# Mutations in a minibinder against an MmcQ/YjbR family protein

The target was an MmcQ/YjbR family DNA-binding protein from Acidobacteriota.

Target sequence: MTFRGRSNQGEEHVQRVRRICMGMPECEEKLSHGEPTWFLRKRVFVMFANNHHNDGHVAVWLPAPLGVQGSLIEASPETFFRPPYVGTKGWVGIELDRVGDEELKSYIFEAWKLIKPKRLEFRSCPRPARASG

Starting binder sequence: MPRYSERRFENALLAFRILARPFLRSGDLESAERVAAYFRERQAKLGAPDADERFSAAYREVLRER

The two are predicted to dock like this:
Amino acid sequence: MTFRGRSNQGEEHVQRVRRICMGMPECEEKLSHGEPTWFLRKRVFVMFANNHHNDGHVAVWLPAPLGVQGSLIEASPETFFRPPYVGTKGWVGIELDRVGDEELKSYIFEAWKLIKPKRLEFRSCPRPARASG
Amino acid sequence: MPRYSERRFENALLAFRILARPFLRSGDLESAERVAAYFRERQAKLGAPDADERFSAAYREVLRER
Repeated sequence: MTFRGRSNQGEEHVQRVRRICMGMPECEEKLSHGEPTWFLRKRVFVMFANNHHNDGHVAVWLPAPLGVQGSLIEASPETFFRPPYVGTKGWVGIELDRVGDEELKSYIFEAWKLIKPKRLEFRSCPRPARASG
Repeated sequence: MPRYSERRFENALLAFRILARPFLRSGDLESAERVAAYFRERQAKLGAPDADERFSAAYREVLRER
């Protein structure tokens, strides 16, 4: 059975994102505006966005290198979008129903790397396990 | 109309690495090649010199990451 995050629930997607984020060094989870948000020290690298504006979609918002947001959206517009508020800072939104766990883990890792201090290392590149299911 | 610039090209290379990396790490070469083809064609249309060689080099770099 293929896992598909059901847009009506959102809880399964929260669990996916939490599992991945909490695997990153020094990650802390807090609520921000009622949604789970993941920090590396004082900086946010993932924000959960559940059914924003009652659109039925469940997403995360991630920082991306400045100037890269447009290329991601252009290349895969069904997956990537410009989130509100932080989109002007180059952040990108990801539709969680459009990405598998391997992709999501990779994208979250890129966001974590972008904001990490230079001296913080990831002991080893996480190797994805075959589907846990 | 967008035109070639080295900055725009480097942003495209970075976007390519981000998109292709999970596919290459999981062995989904078909998806990775589709992403590479998109970026090569797009950058060639914008007038990027050496696009094929630079994307091929980036592709090999991501393949070596584990």

All structures and changes in binding described here were predicted, not measured.

## 1. Leu29Phe

Leu29, in the binder's second helix, had no stable contact with the target. The Leu29Phe variant was a better predicted binder and became the best design so far. Phe29 made no stable contact either, so the interface did not explain the gain.

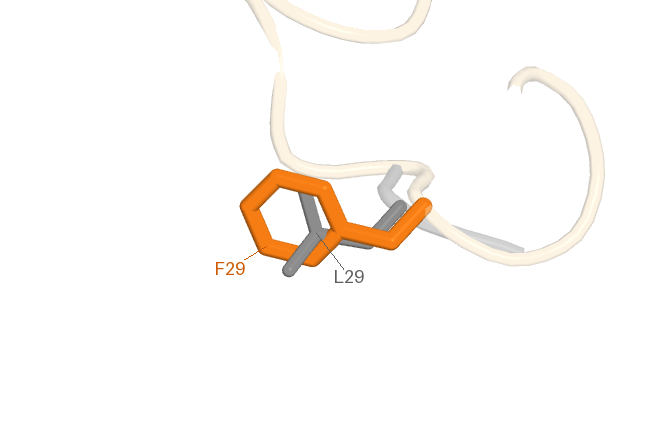
Leu29Phe, with no target residue near enough to draw; close-ups show old side chains in gray, new ones in orange and target residues in blue. These views use one predicted model apiece and draw its polar contacts as dashes; the discussion ignores those that don't recur across predictions.

## 2. Arg17Ser/Pro22Ala/Arg42Val/Asp50Pro

Pro22, in the binder's first helix, lay against target Glu103, Ser106 and Tyr107, and Arg42, in the second, formed a salt bridge with target Glu74. Binder Arg17 and Asp50 had no lasting contacts. Predicted affinity fell sharply, and the variant was dropped. It could not be placed reliably on the target. Losing the proline ring or the salt bridge may have contributed, but neither change was isolated.

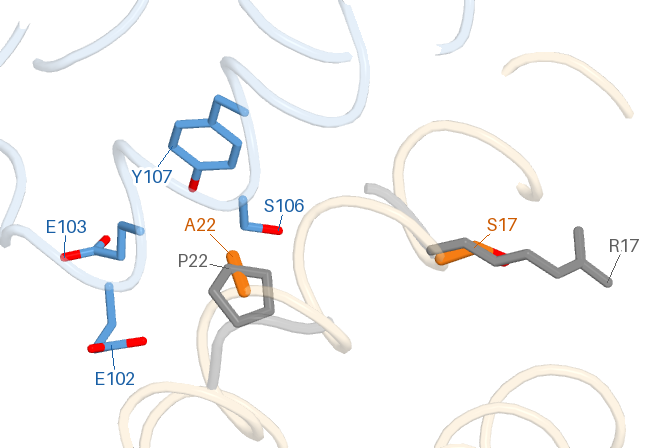
Pro22Ala and Arg17Ser laid onto the earlier pose, with target Glu102, Glu103, Ser106 and Tyr107.

## 3. Leu14Val/Ala15Val

In the first helix, Leu14 touched target Pro65 and Val68, and Ala15 sat against target Ser71 and Leu72. The double mutant was a much poorer predicted binder and was not kept. No dependable binding mode emerged. Valine's branched side chain suits helices poorly and may have crowded the space around position 15.

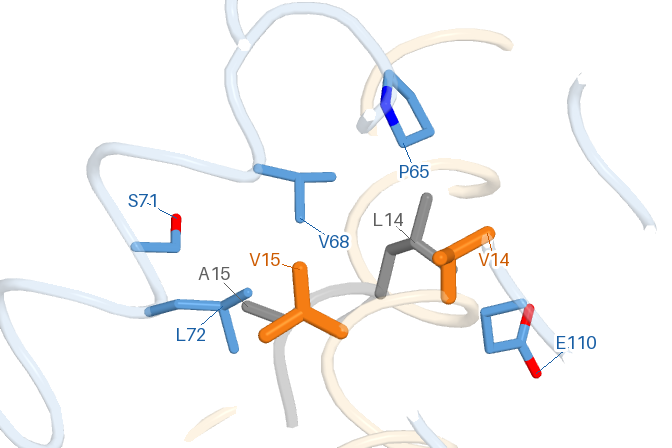
Leu14Val and Ala15Val with target Pro65, Val68, Ser71, Leu72 and Glu110.

## 4. Ala12Gln/Leu14Met

Binder Ala12 only grazed target Ser71, while Leu14 met target Pro65 and Val68. Predicted affinity fell steeply, and both mutations were discarded. The binder's position became uncertain. A long glutamine may have fitted badly at the interface edge, although the methionine could also have been responsible.

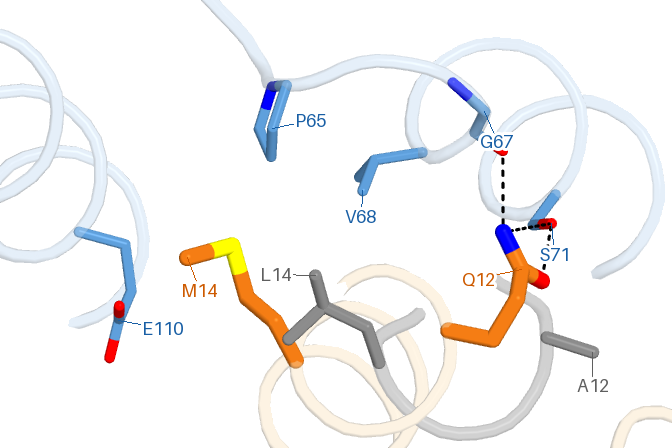
Ala12Gln and Leu14Met with target Pro65, Gly67, Val68, Ser71 and Glu110.

## 5. Asn11Leu/Phe23Gln

In the first helix, Asn11 rested on target Gly67 and hydrogen-bonded to its backbone, and Phe23 leaned on target Glu103. This variant was a poorer predicted binder and was set aside. Leu11 still touched Gly67 but could not supply the hydrogen bond, and Gln23 found no stable partner. Binder Ala15 also lost target Ser71 and Leu72, while binder Phe39 reached Ser71. The first helix had probably lost support at both ends of its binding face.

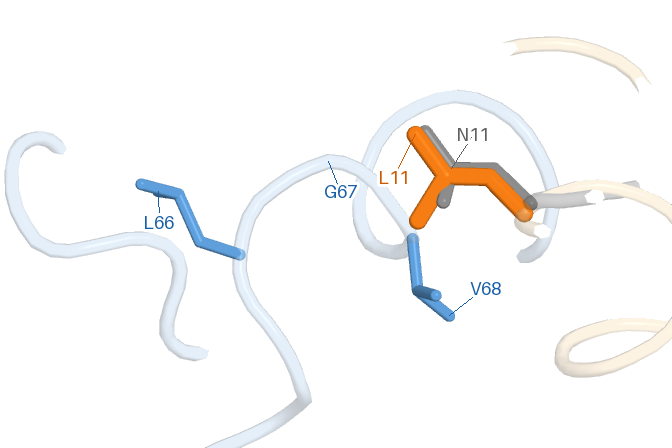
Asn11Leu with target Leu66, Gly67 and Val68.

## 6. Ala15Asn

The methyl group of binder Ala15 lay against target Ser71 and Leu72. With asparagine there, predicted affinity fell greatly, so alanine stayed. No reliable complex was obtained. Because the mutation stood alone, it suggested that this spot could not accommodate a larger, polar side chain.

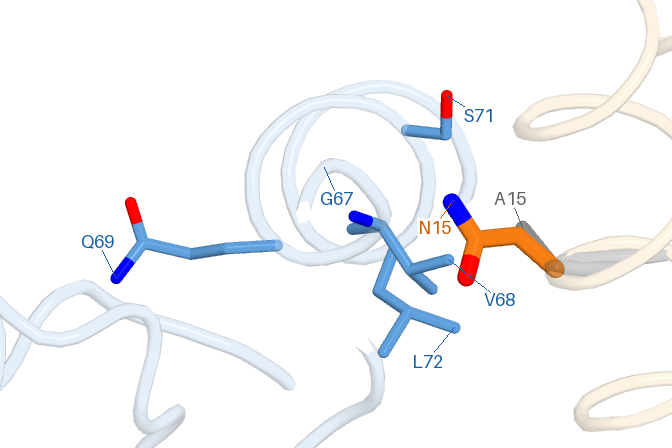
Ala15Asn laid onto the earlier pose, with target Val68, Ser71, Leu72 and their neighbors.

## 7. Pro22Asn

Binder Pro22 contacted Glu103, Ser106 and Tyr107 on a target helix. Pro22Asn gave a far poorer predicted binder and was rejected. Asn22 retained only Glu103, and the binder shifted. Its Asn11 left target Gly67 for Pro65, giving up the backbone hydrogen bond, its Leu14 moved from target Pro65 to Glu110, and its Arg8 reached target Leu66. The compact proline ring apparently helped hold the whole first helix in register.

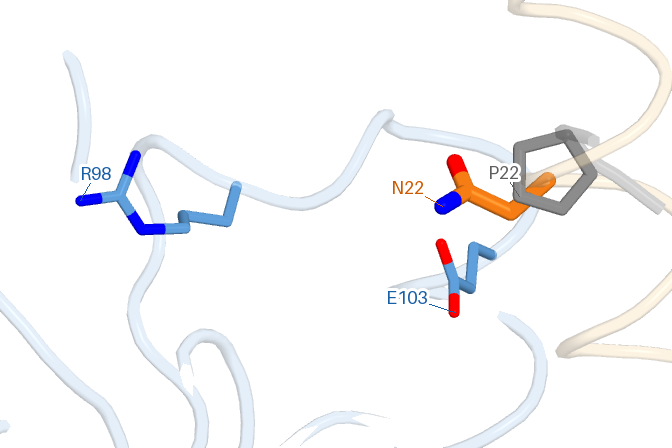
Pro22Asn, with the old binder laid onto the new pose, beside target Arg98 and Glu103.

## 8. Ile18Met/Arg42Asn

Ile18, in the first helix, touched target Pro65, Leu72 and Tyr107, and Arg42 paired with target Glu74. Predicted affinity was essentially unchanged, and the best design so far was retained. The variant adopted a different pose, in which Met18 spread over target Ala64, Pro65, Val68, Tyr107 and Glu110, and Asn42 had no lasting contact. Broader packing by the flexible methionine may have offset the lost salt bridge.

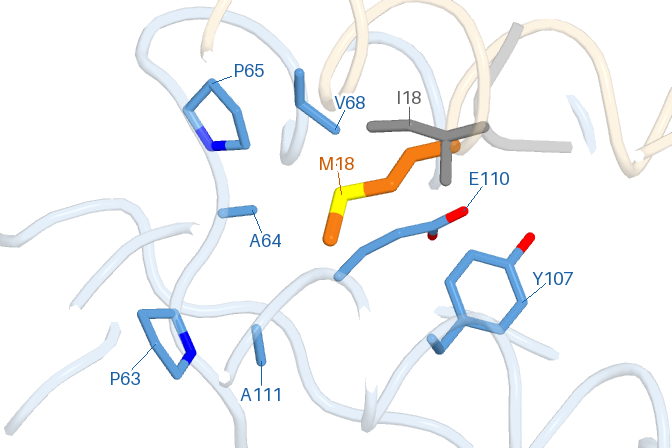
Ile18Met with target residues including Ala64, Pro65, Val68, Tyr107 and Glu110.

## 9. Phe23Arg/Leu46Lys

Binder Phe23 lay against target Glu103, whereas Leu46, in the second helix, had no consistent contact. Predicted affinity rose, and both mutations joined Leu29Phe in the best design so far. Arg23 formed a salt bridge with Glu103, and Lys46 had no stable partner in this model. A positive side chain probably suited the acidic residue better than an aromatic ring did, although Arg23 was not tested alone.

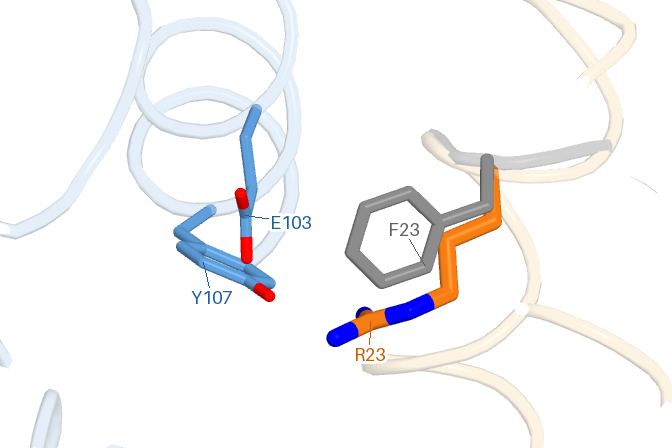
Phe23Arg with target Glu103 and Tyr107.

## 10. Ala15Glu/Leu19Lys

Binder Ala15 touched target Ser71 and Leu72, and Leu19, one helical turn along, met target Leu72, Phe80 and Tyr107. The variant was a much poorer predicted binder and was not carried forward. Its placement on the target was unresolved. Both mutations put charges against a largely hydrophobic surface, where shedding their bound water was probably costly.

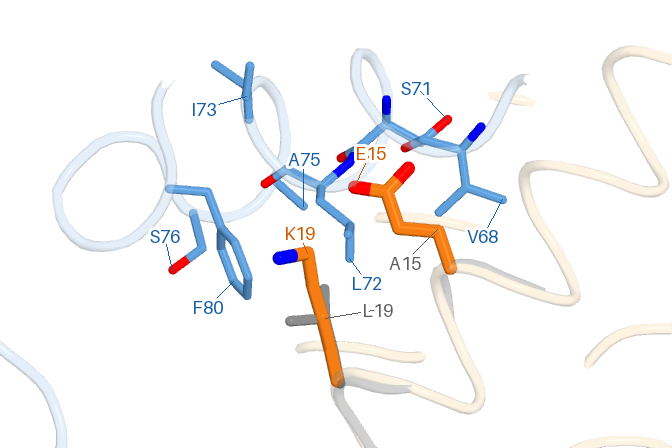
Ala15Glu and Leu19Lys laid onto the earlier pose, with target residues including Ser71, Leu72, Ala75 and Phe80.

## 11. Ile18Thr/Leu19Ile/Arg42Trp/Arg66Val

Binder Ile18 contacted target Pro65, Leu72, Tyr107 and Glu110, and Leu19 contacted target Leu72, Phe80 and Tyr107. Arg42 bridged to target Glu74, while the binder's terminal Arg66 had no regular partner. Predicted affinity fell a long way, and none of the mutations was kept. The model gave no trustworthy pose. A smaller, polar residue at 18 and altered branching at 19 may have spoiled the hydrophobic fit, but the four effects could not be separated.

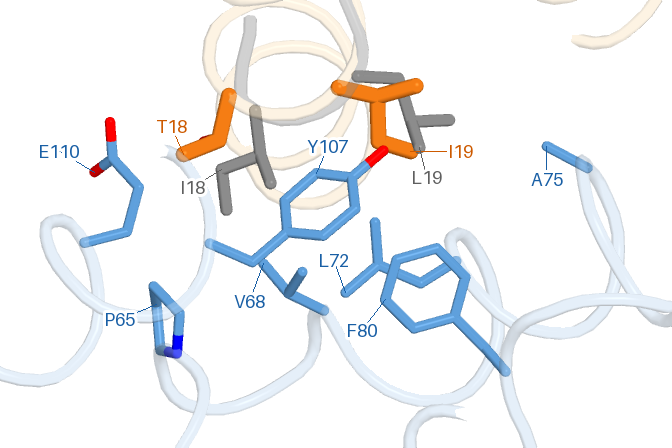
Ile18Thr and Leu19Ile laid onto the earlier pose, with target residues including Pro65, Leu72, Phe80 and Tyr107.

## 12. Arg7Glu

Arg7, early in the binder's first helix, made no persistent contact with the target. Reversing its charge left predicted affinity about level, and arginine was retained. Glu7 also lacked a partner, consistent with a position outside the interface.

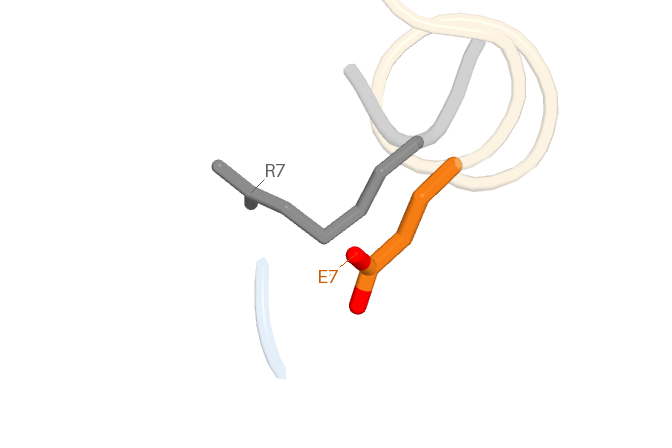
Arg7Glu, with no target residue close enough to be shown.

## 13. Phe9Met/Leu14Glu/Val35Leu/Phe39Val

Binder Leu14 touched target Pro65 and Val68, and Phe39, in the second helix, touched target Ala75. Binder Phe9 and Val35 had no stable contacts. The variant was a better predicted binder, and all four mutations entered the best design so far.

Glu14 kept only Val68, Val39 still met Ala75, and Leu35 brushed that same residue. Elsewhere, binder Leu19 gained target Ala75 and Ser76, and binder Tyr38 gained a hydrogen bond to the backbone of target Glu74. The smaller residue at 39 may have let the binder settle closer to this target helix, though no single mutation could be credited.

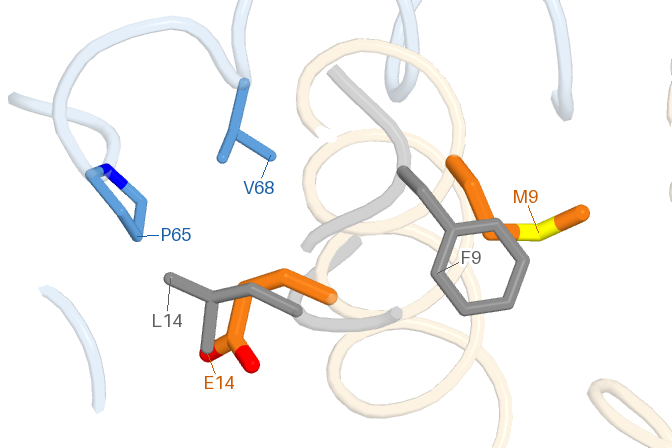
Leu14Glu and Phe9Met with target Pro65 and Val68.

## 14. Pro22Leu

Binder Pro22 still sat against target Glu103, Ser106 and Tyr107. Predicted affinity fell heavily with leucine, and proline was kept. The binder shifted so that Leu22 met target Pro65 instead. Binder Ile18 lost target Pro65 and Leu72, and Leu19 lost target Ala75. Since polar and hydrophobic replacements had both displaced the binder, proline's shape seemed to matter more than hydrophobicity alone.

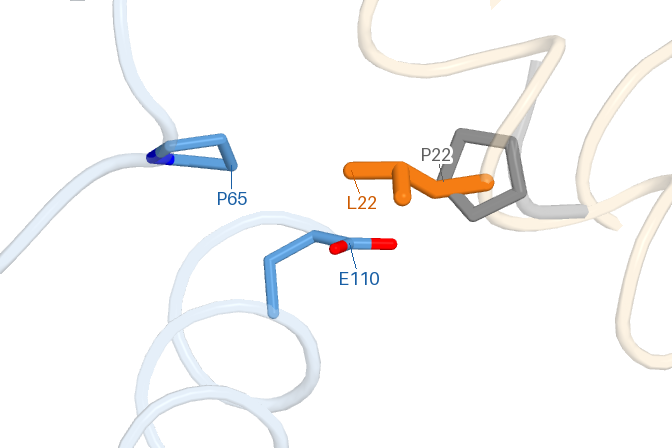
Pro22Leu, with the old binder laid onto the new pose, beside target Pro65 and Glu110.

## 15. Ala15Leu/Tyr38Trp

Binder Ala15 lay against target Ser71 and Leu72, while Tyr38 touched target Ala75 and hydrogen-bonded to the backbone of target Glu74. The result was a far poorer predicted binder, which was discarded. No well-defined complex emerged. Tryptophan lacks the tyrosine hydroxyl, which may have mattered. However, every variant enlarging position 15 had fared badly whatever its polarity, which pointed to a shortage of space.

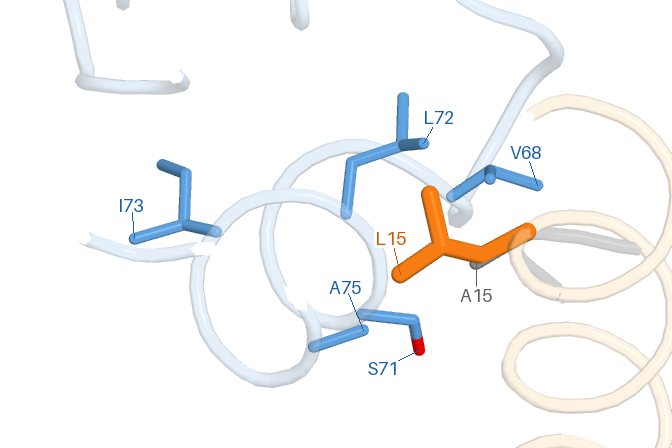
Ala15Leu laid onto the earlier pose, with target Val68, Ser71, Leu72, Ile73 and Ala75.

## 16. Ala12Asp/Glu14Arg

Binder Ala12 made only glancing contact with target Ser71, and Glu14 rested on target Val68. Predicted affinity fell, and the pair was not adopted. Asp12 hydrogen-bonded to Ser71 but lay near the negative charge of target Glu74. Arg14 touched target Pro65 and Val68, and binder Asn11 also reached Val68, while binder Gln43 lost a hydrogen bond to Glu74. Repulsion and the lost bond at Glu74 may have outweighed the added contacts.

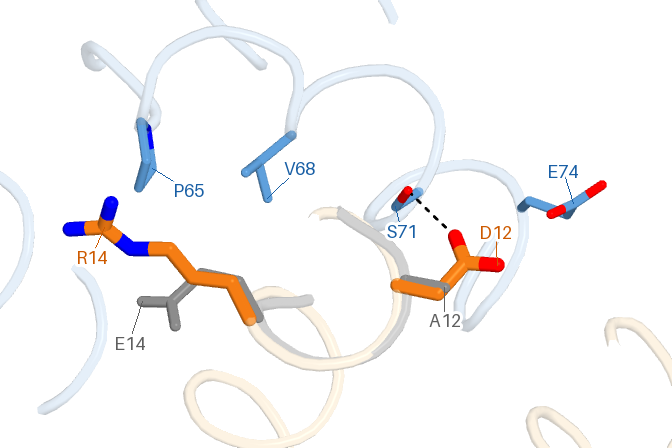
Ala12Asp and Glu14Arg with target Pro65, Val68, Ser71 and Glu74.

## 17. Gln43Leu

Gln43, in the binder's second helix, hydrogen-bonded to target Glu74. Gln43Leu produced a much poorer predicted binder, so glutamine remained. Leu43 scarcely reached Glu74, and neighboring Arg42 lost both its packing and its salt bridge with that residue. The glutamine probably supported a polar network around the carboxylate that leucine could not maintain.

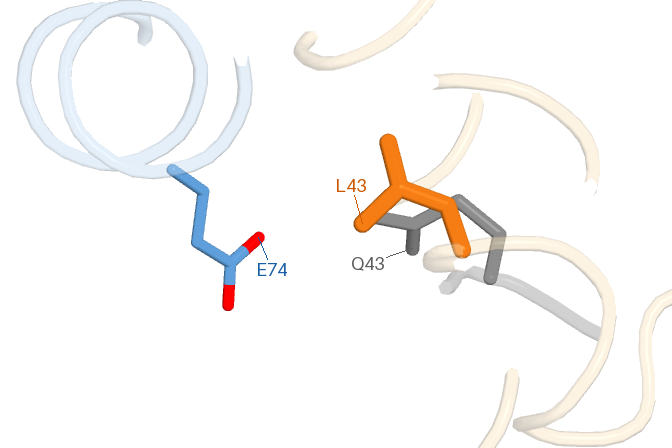
Gln43Leu with target Glu74.

## 18. Glu14Ser/Leu19Phe

Binder Glu14 touched target Val68, and Leu19 nestled among target Leu72, Ala75, Ser76, Phe80 and Tyr107. Predicted affinity fell sharply, and the variant was dropped. It could not be positioned with confidence. Phenylalanine was plausibly too bulky for a site that leucine already filled, although serine might also have weakened the helix.

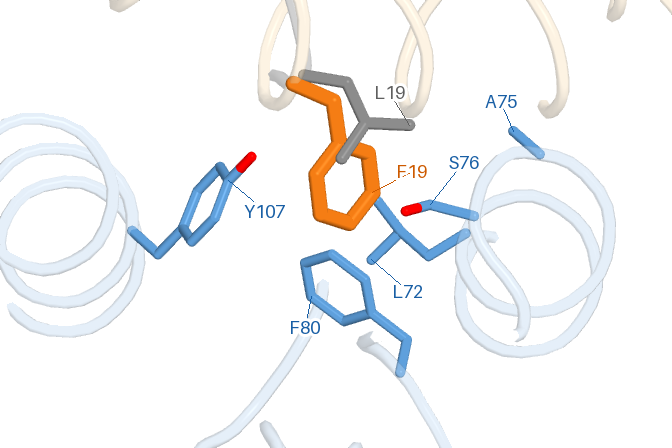
Leu19Phe laid onto the earlier pose, with target Leu72, Ala75, Ser76, Phe80 and Tyr107.

## The final design and what the predictions favored

The best design overall was variant 13, which carried Phe9Met/Leu14Glu/Phe23Arg/Leu29Phe/Val35Leu/Phe39Val/Leu46Lys. It was a far better predicted binder than the starting design, and its interface was modelled with confidence.

Final binder sequence: MPRYSERRMENALEAFRILARPRLRSGDFESAERLAAYVRERQAKKGAPDADERFSAAYREVLRER

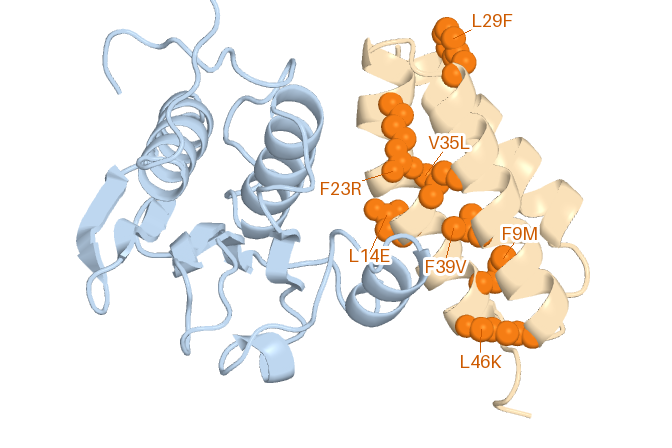
The final complex, with the target in pale blue, the binder in pale orange and side chains that differ from the start as orange spheres.

The predictions favored a closely fitted, nonpolar center on the binder's first helix. It comprised a small Ala15 against target Ser71 and Leu72, aliphatic Ile18 and Leu19 across target Pro65, Leu72, Phe80 and Tyr107, and Pro22 against target Glu103, Ser106 and Tyr107. Methionine at 18 appeared tolerable in a different pose, and positions 14 and 39 did not require their original large hydrophobic residues.

Around this center, the models favored hydrogen-bonding and positive side chains. Binder Asn11 bonded to the backbone of target Gly67, and Arg21 and Arg23 paired with target Glu110 and Glu103, respectively. The second helix surrounded target Glu74, with hydrogen bonds from Tyr38 and Gln43 and salt bridges from Arg42 and, in the final model, Lys46. Of these four, only Gln43 was mutated alone, at a large predicted cost.

The predictions argued most directly against replacing binder Pro22, enlarging Ala15 or putting leucine at 43. Combined mutations suggested, less firmly, avoiding charge or extra bulk at 19, loss of the hydrogen bond at 11, and acidic side chains near target Glu74.